# Side-chain changes at the interface of a minibinder and a YdhG-like protein

The target is a YdhG-like domain-containing protein.

Target sequence: MPKATAHLDQSGAPAMIDQRIAELSGWRGETLAHIRKLILSADAAIVEEFKWNQPVWSLQGIICTGEAYKAAIKTTFPKGASLEDPAGLFNSSLEGNVRRAIDFREGEGFDETAFIGLIRAAIALNAAGKTK

Starting minibinder sequence: MEFVEEAVKEVVKFFKEKGLKVSEKEVREILKEKLENSVGVPLKAAFELFVFYVEVDGGKIPEKYKEELYKLFKEFFKKYGQ

All structures and outcomes are computed, with each effect judged by a score of the predicted interface and none confirmed by experiment.

## Binder helix 3 and the surface around target P78

Round 1 introduces F52M and V56L into helix 3 of the binder, and predicted binding is essentially unchanged. Binder F52 lies against target W52, I62 and P78, whereas methionine keeps only W52. Leucine at position 56 retains the valine's contact with target V98 and also reaches P78. A loss and a gain may therefore offset each other, and the starting sequence remains the working design.

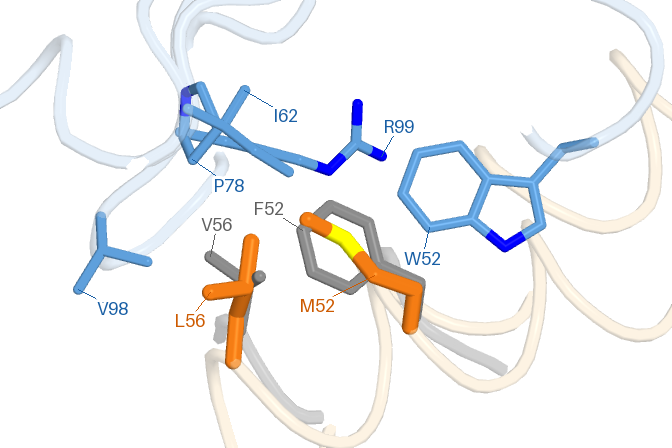
Binder mutations F52M and V56L near target W52, I62, P78 and V98, with old side chains in gray, new ones in orange and target residues in blue. Here and below, any dashes link polar atoms that lie close in one sampled model; the text follows the consensus of the predictions, so the two can differ.

Round 2 makes V56L alone, and predicted binding is stronger. The longer side chain again spans target P78 and V98, this time with binder F52 in place, and probably buries more of this nonpolar patch than valine does. The comparison also implies that F52M cancels the benefit in round 1. V56L enters the working design.

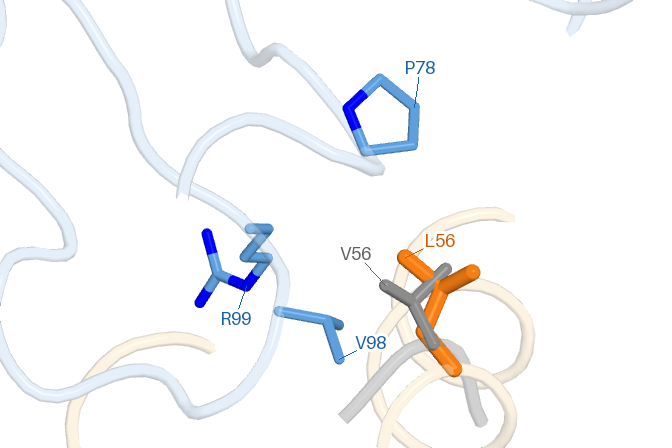
Binder mutation V56L beside target P78, V98 and R99.

## The polar surface around target E67, T76 and R99

Round 3 combines S38L, in the binder loop between helices 2 and 3, with Y53L in helix 3. The variant is predicted to bind more weakly. Binder Y53 rests on target E67, T76 and R99 and hydrogen bonds to E67 and T76, while leucine, which has no polar group, only grazes T76 and R99. Binder L38 packs against target Y69 more closely than serine does. The lost hydrogen bonds are a plausible cost, although the mutations are not separated, and neither is kept.

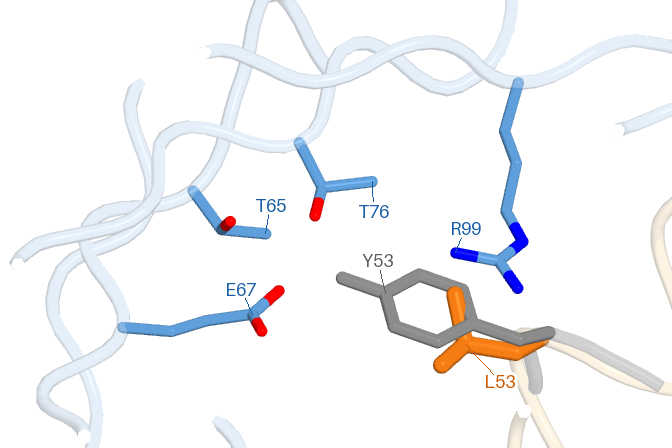
Binder mutation Y53L among target T65, E67, T76 and R99.

Round 4 pairs E36T in helix 2 with Y53G, and predicted binding is reduced. Binder position 36 bonds to target K70 through its backbone, and threonine preserves that bond. Glycine at position 53 gives up all of the tyrosine's contacts and generally destabilizes helices, which makes it the likelier source of the decline.

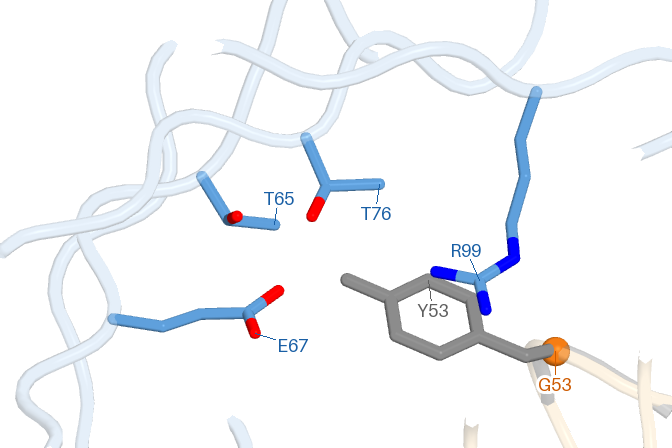
Binder mutation Y53G with target E67, T76 and R99.

In round 5, the loop mutation G40Y accompanies Y53Q, and the result is inferior by the score. Binder Y40 keeps the glycine's backbone hydrogen bond to target N53 and adds packing against target R20 and L24. Binder Q53 touches target R99 but loses E67 and T76, which suggests that polarity alone does not replace tyrosine, though G40Y may share the cost. The working design still carries only V56L.

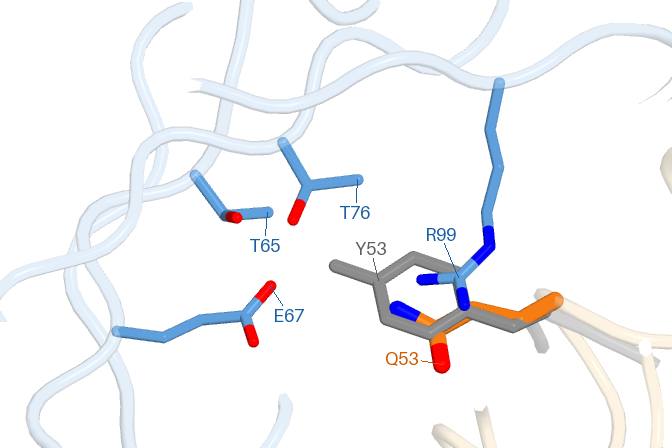
Binder mutation Y53Q facing target E67, T76 and R99.

Round 6 brings I30E in helix 2 together with Y53K, and the variant is predicted to bind more tightly. Where binder I30 hardly reaches target R99, glutamate lies against it and forms a salt bridge. Binder K53 exchanges the tyrosine's hydrogen bonds for a salt bridge to target E67 and still packs along T76 and R99, despite sharing the arginine's positive charge.

The salt bridges from binder E29 to target R99 and from binder K34 to target E67 disappear, so both target charges have in effect changed partners. The new pairs may be better placed, but their separate contributions are unknown. Both mutations join V56L in the working design.

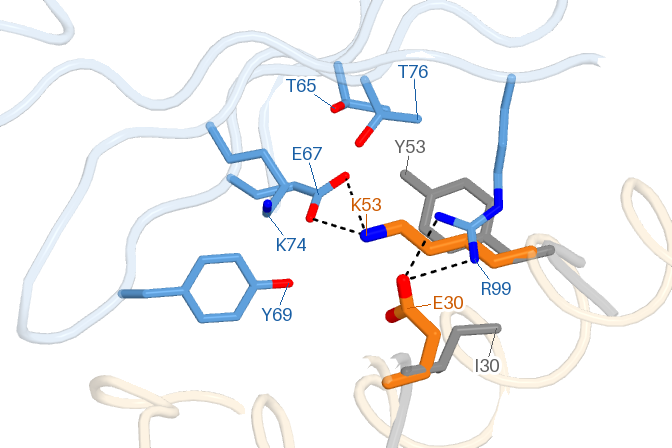
Binder mutations Y53K and I30E with target E67, Y69, K74, T76 and R99.

## Binder helix 1, the loop and the start of helix 3

Round 7 tests K13E in helix 1 and V41I in the loop, leaving predicted binding about the same. Binder position 13 has no persistent contact with the target whichever charge it carries. Isoleucine at position 41, like valine, only skirts target W52, N53 and Q54. Neither mutation is adopted in this round.

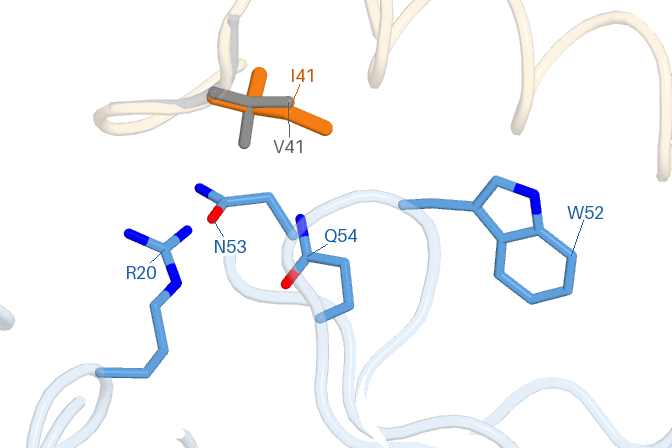
Binder mutation V41I near target R20, W52, N53 and Q54.

Round 8 places A45S and E48D in helix 3, and the variant is comparable by the score. Serine sits against target W52 as alanine does, presumably because it is nearly as small. Binder position 48 stays acidic and stays at the margin of the same tryptophan. The working design is left as it is.

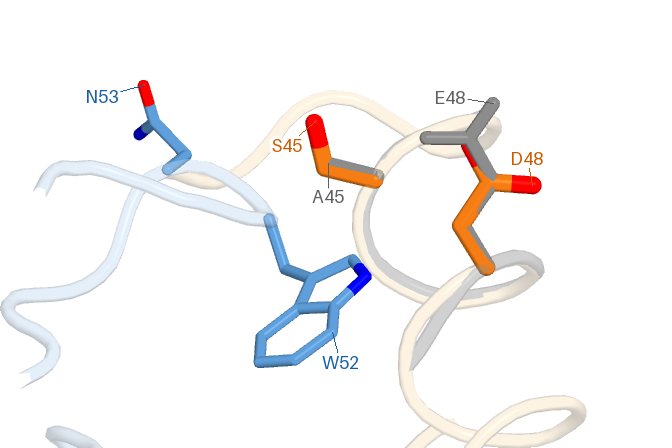
Binder mutations A45S and E48D beside target W52 and N53.

With the loop mutation N37D in round 9, predicted binding is again unchanged. Both side chains lean on target Y69, and the hydrogen bond to target K70 runs from backbone to backbone. Aspartate has almost the shape of asparagine, so these contacts appear indifferent to the added charge. The mutation is not retained.

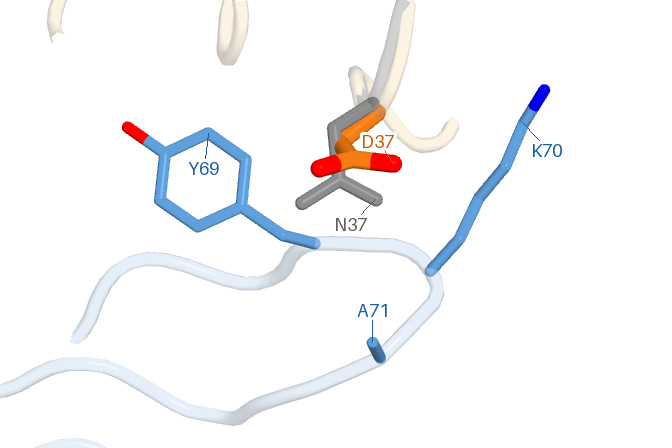
Binder mutation N37D alongside target Y69, K70 and A71.

Round 10 makes A7V in helix 1, with no appreciable effect on predicted binding. Neither residue engages the target. Contacts appear elsewhere, between binder E26 and target E95 and between binder K34 and target Y69, but they bring no evident advantage, and alanine stays.

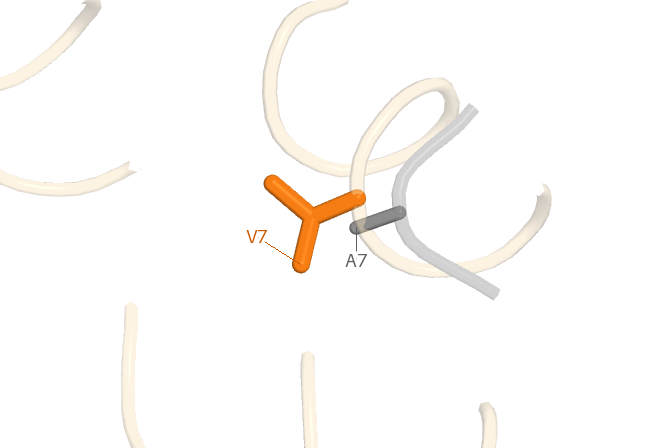
Binder mutation A7V, with no target residue near enough to be drawn.

## Binder helix 3 along target W52 and P78

Round 11 introduces E48L, and predicted binding is weaker. Leucine remains as peripheral to target W52 as glutamate, so the local contacts do not explain the result. One possibility is that a nonpolar side chain is poorly suited to a position that gives it little to pack against. Farther away, binder E30 loses its packing on target R99, and binder E33 its hydrogen bond to target Y69. The working design keeps E48.

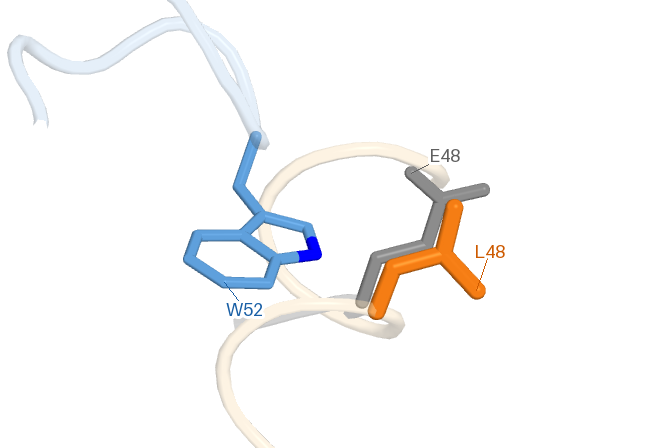
Binder mutation E48L next to target W52.

Round 12 combines F52M with E55S, and predicted binding is reduced. As in round 1, methionine holds target W52 but lets go of I62 and P78, and here binder L56 also parts from target V98. Binder position 55 makes no lasting contact before or after. The outcome agrees with the earlier evidence against methionine, although an indirect effect of E55S cannot be excluded, and both are discarded.

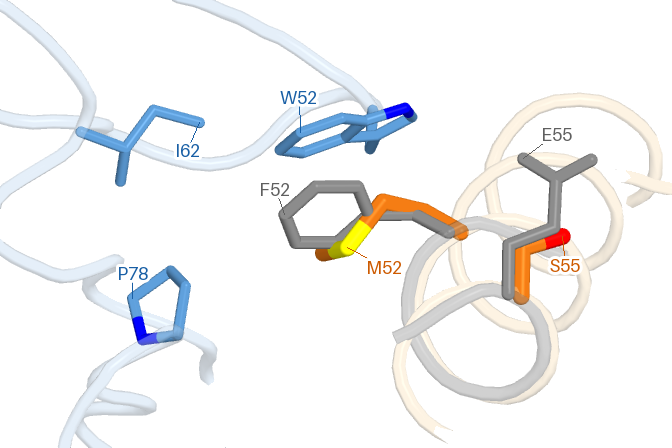
Binder mutations F52M and E55S with target W52, I62 and P78.

In round 13, F52Y is level with the working design by the score. Tyrosine also retains target W52 while losing the packing on I62 and P78, so those losses alone cannot account for the behavior of methionine. An explanation that fits both substitutions is that an aromatic ring against the tryptophan matters most. Phenylalanine is retained.

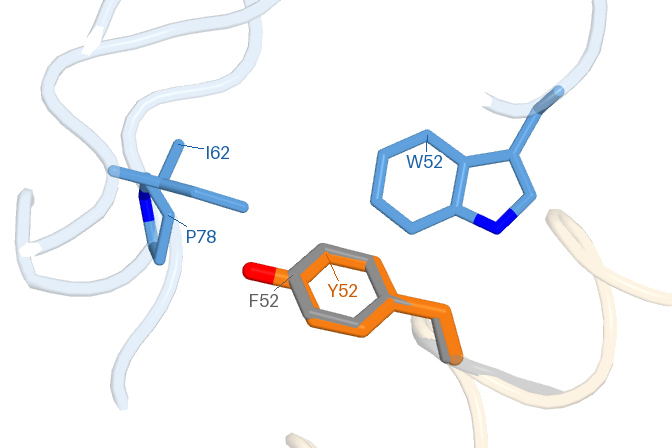
Binder mutation F52Y near target W52, I62 and P78.

Round 14 makes A45V, and predicted binding is much weaker. Valine still contacts target W52, but binder P42 separates from target N53 and binder F52 from target P78. Losses on both sides of the mutation suggest that the branched side chain disturbs the seating of helix 3, where alanine or serine allows a close approach. Alanine stays in the working design.

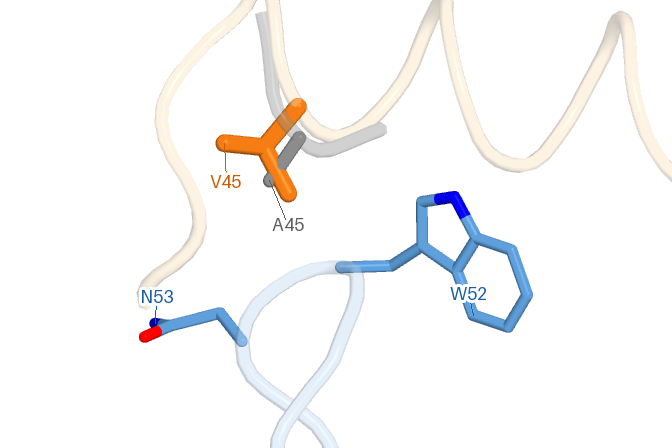
Binder mutation A45V beside target W52 and N53.

Round 15 joins E48D to L56D, giving a variant that is inferior by the score. Binder L56 now packs against target P78, V98 and R99, whereas aspartate only brushes them, and the neighboring binder D57 loses its salt bridge to R99. Binder position 48 remains marginal to target W52. Since E48D is tolerated in round 8, the probable cause is a short, charged side chain facing a largely nonpolar patch. Neither mutation is kept.

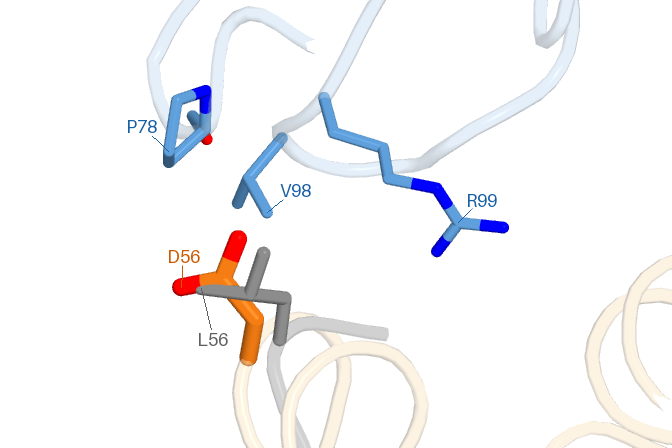
Binder mutation L56D facing target P78, V98 and R99.

## The binder loop and helix 3 near target N53 and Q54

Round 16 tests S38Y with A45F, and the variant is predicted to bind more weakly. Unlike the loosely engaged serine, binder Y38 hydrogen bonds to target Q54 and lies on Y69, while binder F45 adds target N53 to its contact with W52. However, binder V39 loses its backbone bond to target R20 and its packing on Y69, and binder P42 leaves target N53. The larger residues seem to gain their contacts by displacing the loop, and both are dropped. The decline is smaller than for A45V, so volume at position 45 is unlikely to be the whole explanation.

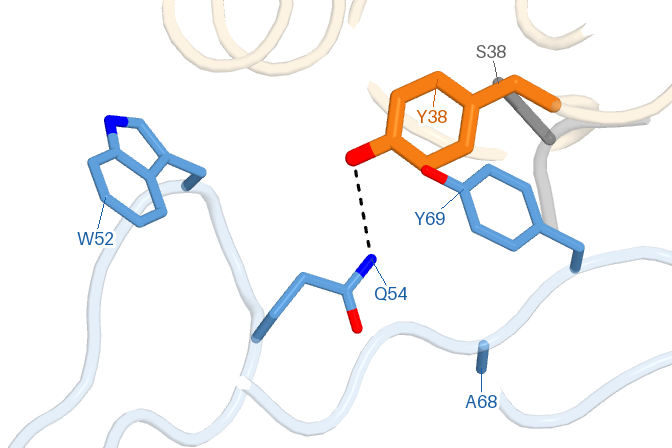
Binder mutation S38Y among target W52, Q54, A68 and Y69.

With G40D and L49M in round 17, predicted binding is reduced. Aspartate loses the backbone hydrogen bond that binder G40 makes to target N53, perhaps because it alters the shape of the loop. That bond does not strictly require glycine, since tyrosine preserves it in round 5. Binder M49 keeps the leucine's contacts with target W52 and E67 and adds Q54. The cost cannot be assigned to either mutation, and neither is carried forward.

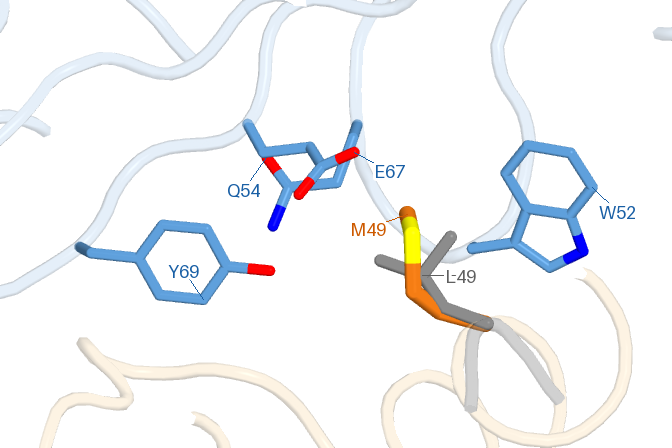
Binder mutation L49M with target W52, Q54, E67 and Y69.

Round 18 pairs P42A with E48R, and predicted binding is weaker. Binder P42 rests on target N53, which alanine scarcely reaches, and removing proline may also loosen the loop. Arginine reverses the charge at binder position 48 without engaging target W52 any more closely. Either change could contribute, given that E48L also removes the acid and fares poorly. The working design is unaltered.

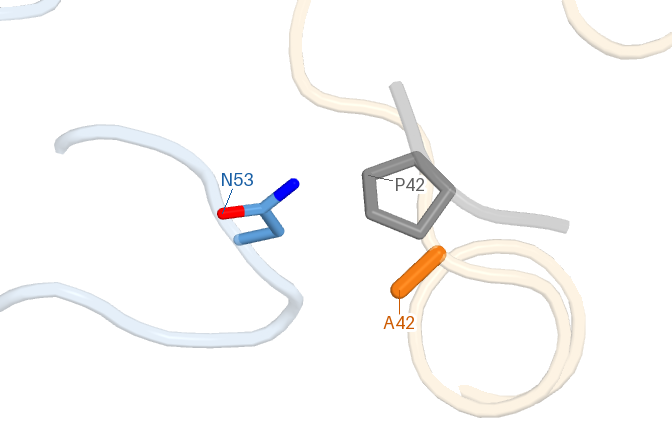
Binder mutation P42A next to target N53.

## Binder helix 2 and the target loop around G96

Round 19 combines E26N in helix 2 with V41I, and predicted binding is improved. Binder E26 packs against target G96, hydrogen bonds to its backbone and forms a salt bridge with target R99, while asparagine makes only glancing contact there. Binder I41 stays at the edge of target W52, N53 and Q54. Elsewhere, binder D57 gains a backbone hydrogen bond to target N97, and binder E33 loses its bond to target Y69.

These contacts do not readily explain the gain. Removing a charge may ease repulsion on a helix that also carries binder E29, E30 and E33. The neutral result for V41I in round 7 is consistent with this reading, but neither mutation is tested alone. Both enter the working design.

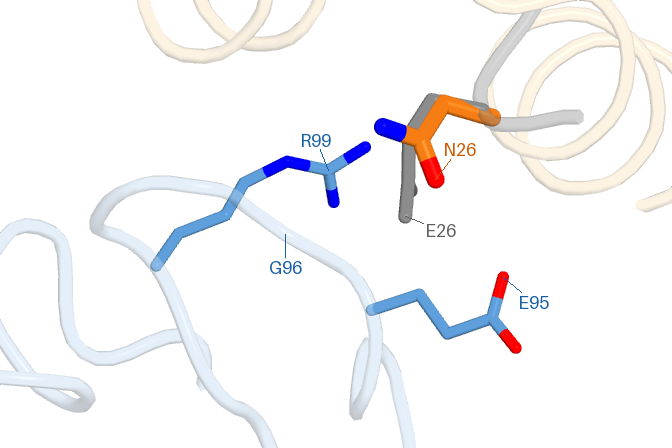
Binder mutation E26N near target E95, G96 and R99.

## The interface as a whole

The best design overall carries E26N, I30E, V41I, Y53K and V56L, and it is far superior to the starting design by the score. Its interface is predicted with confidence.

Final minibinder sequence: MEFVEEAVKEVVKFFKEKGLKVSEKNVREELKEKLENSVGIPLKAAFELFVFKVELDGGKIPEKYKEELYKLFKEFFKKYGQ

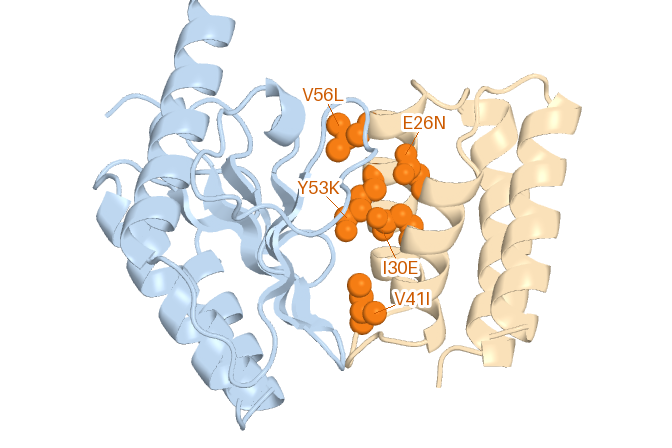
The final complex, with the target in pale blue, the binder in pale orange and the side chains that differ from the start as orange spheres.

The predictions favor a binder whose helix 3 fits closely over the target's nonpolar surface. Leucine at binder position 56, against target P78 and V98, is the one gain traced to a single mutation. Target W52 is best met by an aromatic residue at binder position 52 and a small one at 45, with binder L49 packed between them. On the polar surface, the favored combination is binder K53 opposite target E67 and binder E30 opposite target R99, which also pairs with binder D57. Salt bridges from binder K25 to target E95 and from binder E33 to target K74 accompany these, while binder position 26 can be neutral.

The predictions also favor preserving the stretch from binder E36 to P42, whose backbone bonds to target K70, R20 and N53, and keeping an acid at binder position 48. They argue most strongly against valine at 45, and also against methionine at 52 and leucine at 48. Less certainly, because the evidence comes from paired mutations, they disfavor aspartate at 56, a residue at 53 that cannot bond to target E67, and bulky side chains that add contacts at the expense of those the loop already makes.